# Nanobody variants against a Rhodobacterales DUF6455 protein

The starting design was a 121-residue nanobody that had no well-defined position on its target, a DUF6455 domain-containing protein from Rhodobacterales. All structures and outcomes here came from a structural model and, though plausible, were not checked by experiment.

Target sequence: MHSLGNPIKHFWLVQDMARSTGVDLAQARRDGRLSPEDWSAMVTRCRGCQWTEGCEHWLDANKQGADAEVPPGCANRAVFDRLRETV

Starting nanobody: QVQLQESGGGLVQAGGSLRLSCTYSGQISPFLVVGWFRQAPGKERETVATIVVLLGITQYADAVKGRFTISRDNAKDTVYLEMNSLKPEDTAVYYCASFKRIGRGKPLYNWGQGTQVTVSS

Predicted starting complex, target first:
Amino acid sequence: MHSLGNPIKHFWLVQDMARSTGVDLAQARRDGRLSPEDWSAMVTRCRGCQWTEGCEHWLDANKQGADAEVPPGCANRAVFDRLRETV
Amino acid sequence: QVQLQESGGGLVQAGGSLRLSCTYSGQISPFLVVGWFRQAPGKERETVATIVVLLGITQYADAVKGRFTISRDNAKDTVYLEMNSLKPEDTAVYYCASFKRIGRGKPLYNWGQGTQVTVSS
Repeated sequence: MHSLGNPIKHFWLVQDMARSTGVDLAQARRDGRLSPEDWSAMVTRCRGCQWTEGCEHWLDANKQGADAEVPPGCANRAVFDRLRETV
Repeated sequence: QVQLQESGGGLVQAGGSLRLSCTYSGQISPFLVVGWFRQAPGKERETVATIVVLLGITQYADAVKGRFTISRDNAKDTVYLEMNSLKPEDTAVYYCASFKRIGRGKPLYNWGQGTQVTVSS
């Protein structure tokens, strides 16, 4: 049985991942490219991720970057890849 | 910049209830996080509860779980702290604050002025 991770922790992890991969979540929200429902789903998806410890280590290694490739283990990879491709 | 103003503090008997309000205004981020904090005399300010305002995601300190509820009313730009089963050790000045992480730095806090809560036995 798998429980969802801590919601506040994963709220920040999603934002850290966006920062390291060059995704401007605030702009995506303003442009209508990320609905409130999409944003909520990203946080929930991250909470269900089985790769959280790896994610944290990856983020530590990439905390100075702003254009890193989205790691393949990230549960939100498809969403981040989509948002990186738009202006 | 977000401005915050607390209200609702006062004197209440142990076992009683009180609701604090925190009204915020200014430039409201879709990622706004608001927290309630408290500071008793001679003690460090401690986190009581936080809410991610847009999403309604909450987190509580262990000492208040099951007794306090943080909530929001987005139509009124207000965050509430409903305090039940109050104990004398809950006596403190309660502050609301907004905060955000900017890059890898420390969180930036925007503090309200504080409201006194006193719980008598």

Residues were numbered sequentially along each chain, not by an antibody scheme. Each variant was made by editing the baseline, the best nanobody up to that point.

## 1. Positions 55 and 101

Leu55 to Phe in CDR2, with Arg101 to Ser in CDR3, gave a predicted loss. Neither this variant nor the baseline could be placed reliably, so contacts offered no explanation. Both edits were dropped.

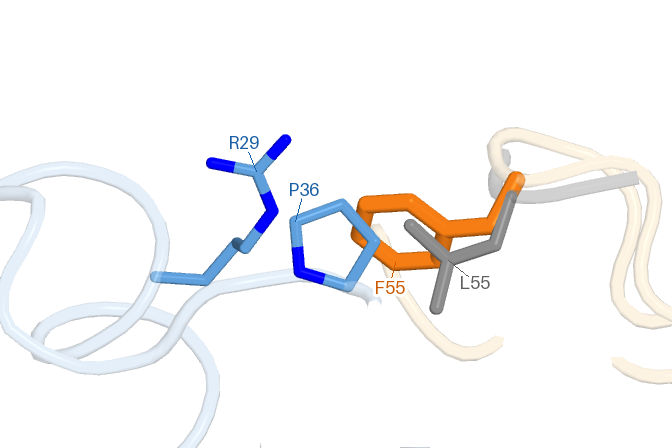
Leu55 to Phe near target Arg29 and Pro36, with the old binder overlaid on the new pose (old side chain gray, new orange, target blue). Throughout, dashed lines are the polar contacts of just the one model drawn; the discussion ignores those that don't recur across predictions.

## 2. Position 57

Ile57 to Leu in CDR2 was predicted to be helpful and entered the baseline. The nanobody now took a definite position, with Leu57 against target Pro7. Leucine matches isoleucine in size but branches farther from the backbone, which may have fitted the nonpolar proline ring better.

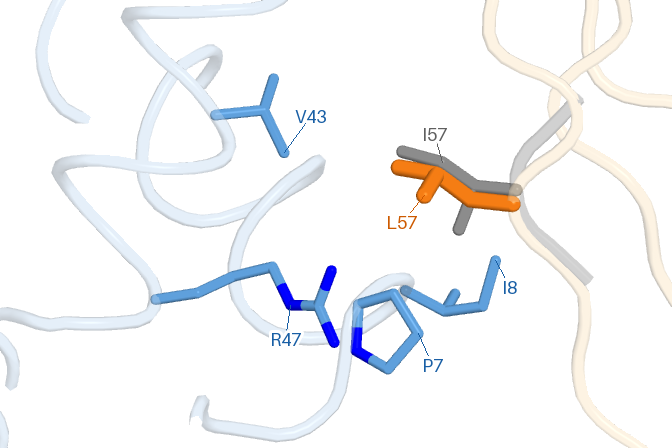
Ile57 to Leu, with target Pro7, Ile8, Val43 and Arg47.

## 3. Position 105

Gly105 to Arg in CDR3 was predicted to be harmless, but brought no gain and was not kept. Neither residue made consistent contact with the target, so the added charge apparently found no partner.

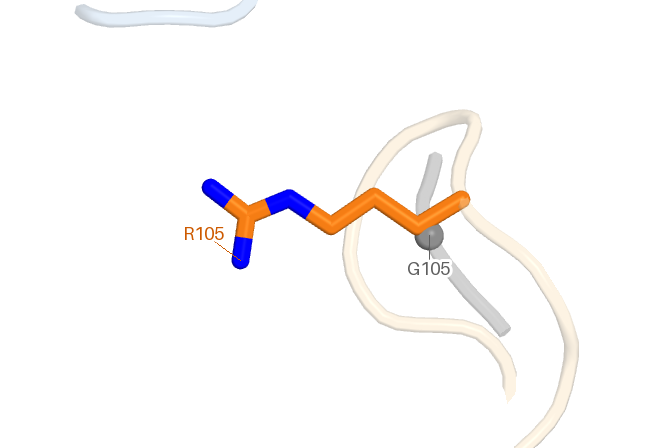
Gly105 to Arg, with no target residue close enough to draw.

## 4. Position 103

Gly103 to His in CDR3 left predicted binding about unchanged. Glycine had only grazed target Asp16 and Arg19, whereas histidine lay against both and against target Lys63. Binder Leu55, however, lost contact with target Val43, perhaps offsetting the new packing. Glycine stayed.

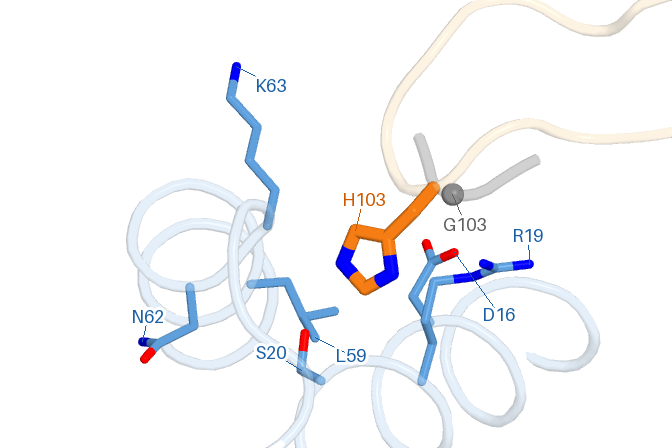
Gly103 to His among target residues including Asp16, Arg19 and Lys63.

## 5. Position 33

Val33 to Trp in CDR1 caused a large predicted loss and was rejected. Valine had rested against target Phe11 and Trp12; with tryptophan, the model could no longer place the nanobody. These aromatic rings probably left room for a compact side chain but not an indole.

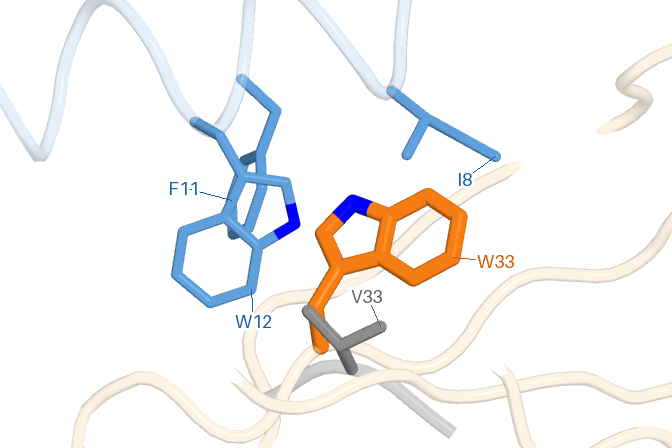
Val33 to Trp beside target Ile8, Phe11 and Trp12.

## 6. Positions 57 and 103

With Leu57 to Tyr and Gly103 to Glu, the nanobody was less likely to bind, by the model. Leu57 had met target Pro7, and Gly103 had brushed target Asp16 and Arg19, but the variant's position was uncertain. Tyrosine's bulk or repulsion between glutamate and target Asp16 could have been responsible. Neither edit was isolated, and neither was kept.

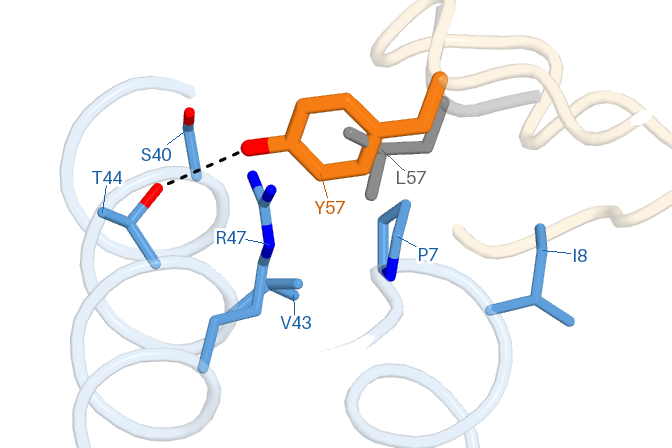
Leu57 to Tyr among target residues including Pro7, Ile8 and Val43.

## 7. Position 100

Lys100 to Ala in CDR3 was predicted to be neutral, and the baseline stood. Both residues only skimmed target Trp12, suggesting that lysine's long, charged side chain contributed little. Binder Leu55 lost its contact with target Val43 without evident cost.

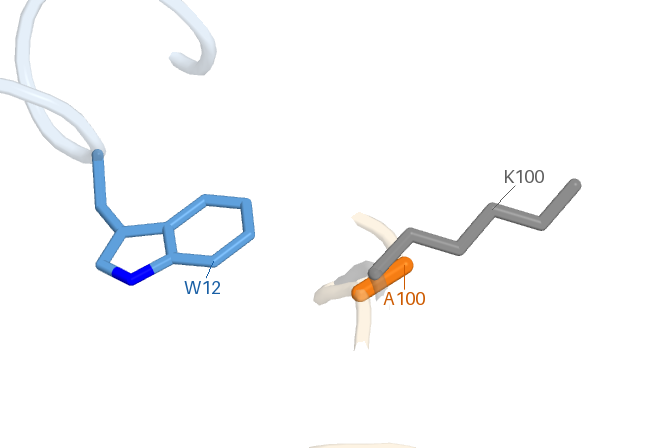
Lys100 to Ala near target Trp12.

## 8. Positions 30 and 55

Pro30 to Asn in CDR1, together with Leu55 to Met, produced neither a predicted gain nor a loss. Proline had made no lasting contact, and asparagine only just reached target Arg29. Methionine retained leucine's contacts with target Trp39 and Val43 while exchanging target Ser40 for Phe11, plausibly an even trade between hydrophobic side chains. Neither edit was carried forward.

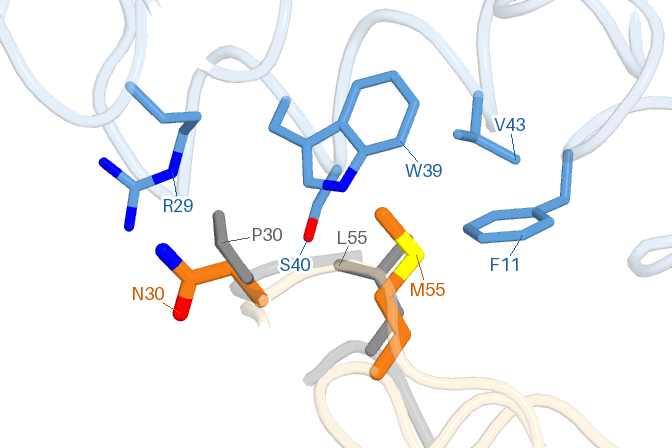
Leu55 to Met and Pro30 to Asn, with target Phe11, Arg29, Trp39, Ser40 and Val43.

## 9. Position 57

Leu57 to Val was predicted to be harmful, so leucine remained. Leucine had touched target Pro7, but valine left the nanobody without a reliable placement. Valine, like the original isoleucine, branches next to the backbone, suggesting that this position needed leucine's shape as well as its hydrophobicity.

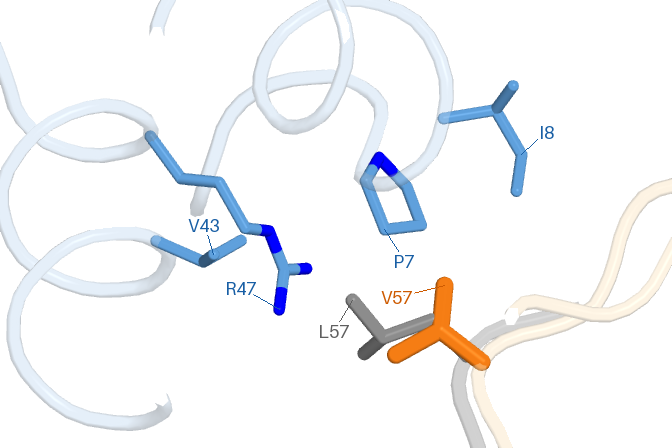
Leu57 to Val, with target Pro7, Ile8, Val43 and Arg47.

## 10. Position 30

Pro30 to Val gave a large predicted gain and joined the baseline. Where proline had lacked a steady partner, valine nestled against target Ala26 and Trp39, a nonpolar patch that probably suited it better than asparagine. Removing proline may also have freed the backbone.

Contacts shifted elsewhere too. Binder Leu54 reached target Trp39, and binder Leu55 exchanged target Val43 for Phe11 and Pro36. Binder Leu57 and Gln59 lost their packing against target Pro7 and Ile8, respectively.

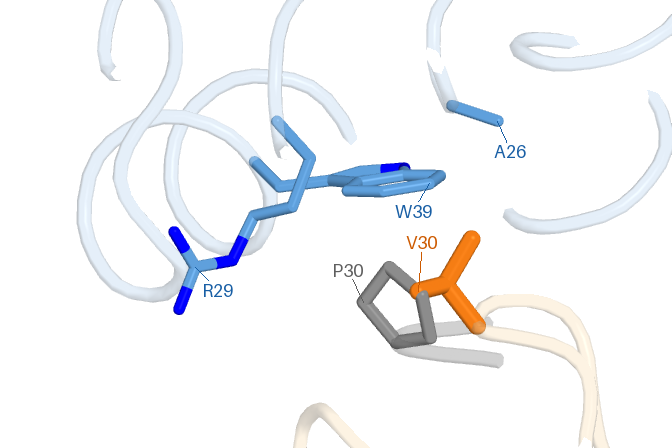
Pro30 to Val beside target Ala26, Arg29 and Trp39.

## 11. Positions 30 and 33

Val30 to Pro with Val33 to Thr made binding far less likely, by the model, and both edits were discarded. Val30 had contacted target Ala26 and Trp39, and Val33 target Phe11; the variant had no dependable position. Restoring proline presumably surrendered the preceding gain. Yet variant 2, which differed from this one only in having Val33, had been placed clearly, suggesting that threonine's hydroxyl also suited the aromatic surface poorly.

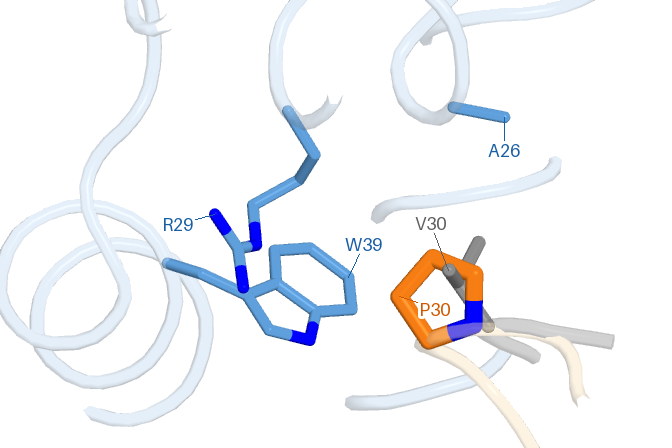
Val30 to Pro beside target Ala26, Arg29 and Trp39.

## 12. Position 106

Lys106 to Ser in CDR3 made no appreciable predicted difference and was not adopted. Neither side chain engaged the target consistently, which probably made the charge dispensable.

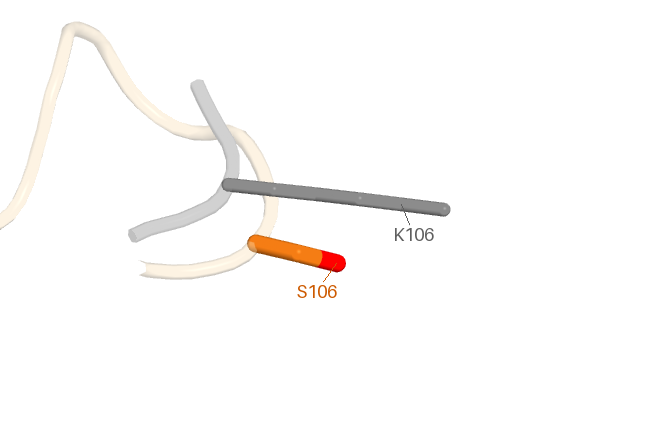
Lys106 to Ser, with no target residue within drawing range.

## 13. Position 57

Leu57 to Arg was predicted to be very harmful. In this baseline leucine lay against target Val43, whereas arginine left the nanobody's position unresolved. A long, charged side chain was probably a poor match for that nonpolar contact. Leucine was retained.

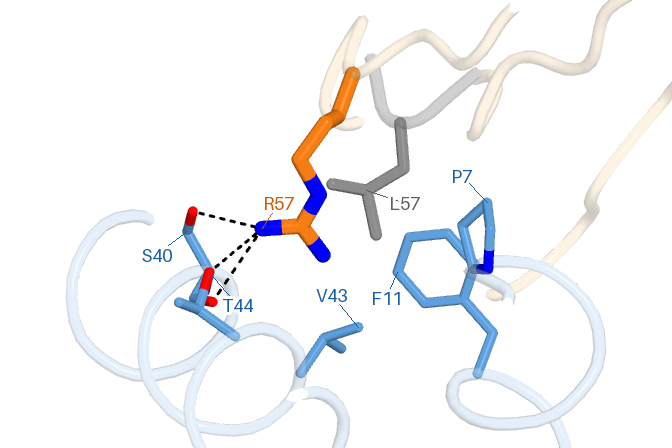
Leu57 to Arg among target residues including Pro7, Phe11 and Val43.

## 14. Position 99

Phe99 to Tyr in CDR3 brought a large predicted loss and was set aside. Both rings lay against target Trp12, but other contacts changed. Binder Leu57 regained target Pro7, while binder Gln59 touched target Ile8 and hydrogen-bonded to target Asn6. Meanwhile, binder Val30 and Leu54 lost target Trp39, and binder Leu55 lost target Phe11. Accommodating the extra hydroxyl may have drawn the nanobody away from more valuable aromatic contacts.

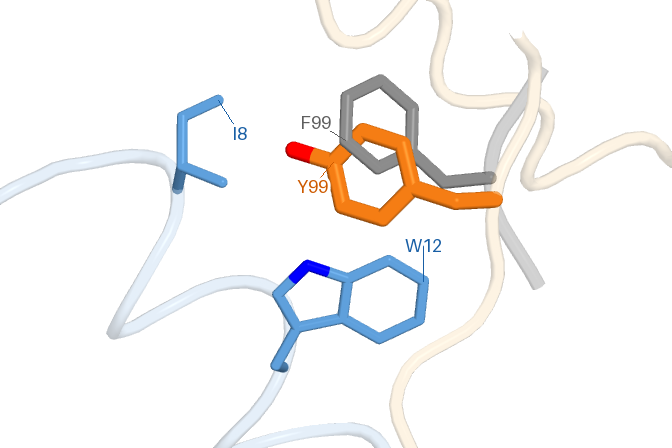
Phe99 to Tyr near target Ile8 and Trp12.

## 15. Position 107

Pro107 to Ile in CDR3 made the nanobody more likely to bind, by the model, and was carried forward. Proline had no regular contact, whereas isoleucine put a hydrophobic side chain against target Trp12. Binder Arg104 also gained contact with target Asp16 and a hydrogen bond to the backbone of target Glu56, perhaps because the loop could settle differently without proline.

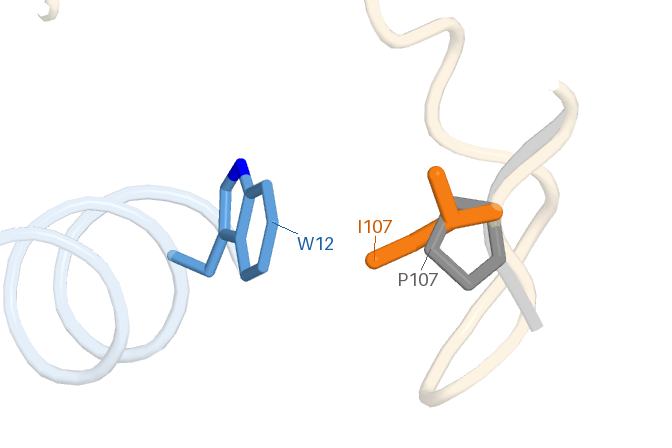
Pro107 to Ile beside target Trp12.

## 16. Positions 52 and 99

Val52 to Ala in CDR2 and Phe99 to Gln were together predicted to be helpful, and both were kept. Their partners were unchanged: target Phe11 for position 52 and target Trp12 for position 99. Binder Val30 exchanged target Ala26 for Arg29 and Pro36, and its backbone formed a hydrogen bond to target Trp39. Binder Phe31 lost target Gln15, and binder Leu54 lost target Trp39.

The smaller alanine or the flexible glutamine may have allowed a better seating, though neither could be credited alone. Glutamine's acceptance suggested that tyrosine's drawback had been rigid bulk more than polarity.

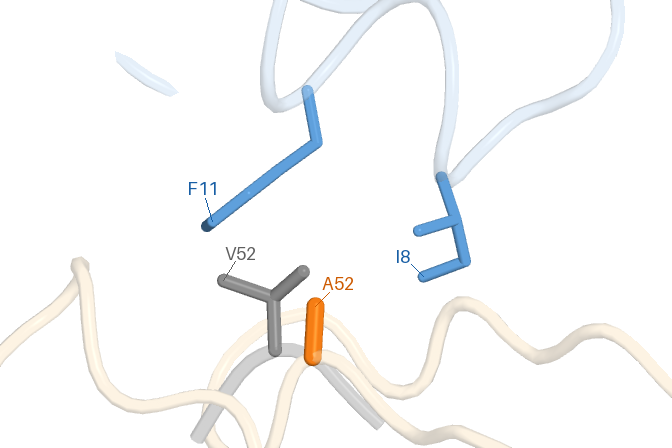
Val52 to Ala near target Ile8 and Phe11.

## The final design and the target's preferences

Variant 16 was the best overall, confidently placed and far more likely to bind than the starting design, by the model. It carried Pro30 to Val, Val52 to Ala, Ile57 to Leu, Phe99 to Gln and Pro107 to Ile.

Final nanobody: QVQLQESGGGLVQAGGSLRLSCTYSGQISVFLVVGWFRQAPGKERETVATIAVLLGLTQYADAVKGRFTISRDNAKDTVYLEMNSLKPEDTAVYYCASQKRIGRGKILYNWGQGTQVTVSS

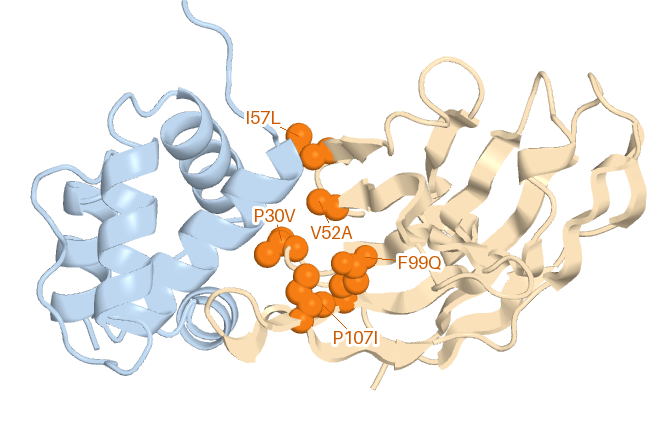
The final complex, with the target pale blue, the binder pale orange and side chains that differed from the start as orange spheres.

The predictions favored a binder that covered target Phe11, Trp12 and Trp39 with closely fitted, mostly hydrophobic side chains. Binder Val30, Phe31 and Leu55 gathered around target Trp39; binder Val33, Ala52 and Leu55 met target Phe11; and binder Val33, Gln99, Arg101 and Ile107 met target Trp12. Leucine was the preferred residue at binder position 57, against target Pro7, while binder Thr50 and Gln59 covered target Ile8.

Polar contacts completed the modelled interface, although no variant tested these binder residues individually. Gln59 hydrogen-bonded to target Asn6, Arg101 formed a salt bridge with target Asp16, and Arg104 paired with target Asp16 and Asp60.

The edits tried at binder positions 100, 103, 105 and 106 offered no predicted gain. Overall, the predictions favored aliphatic side chains over proline at 30 and 107, and avoiding bulk or polarity at 33, tyrosine at 99, and arginine or branching next to the backbone at 57.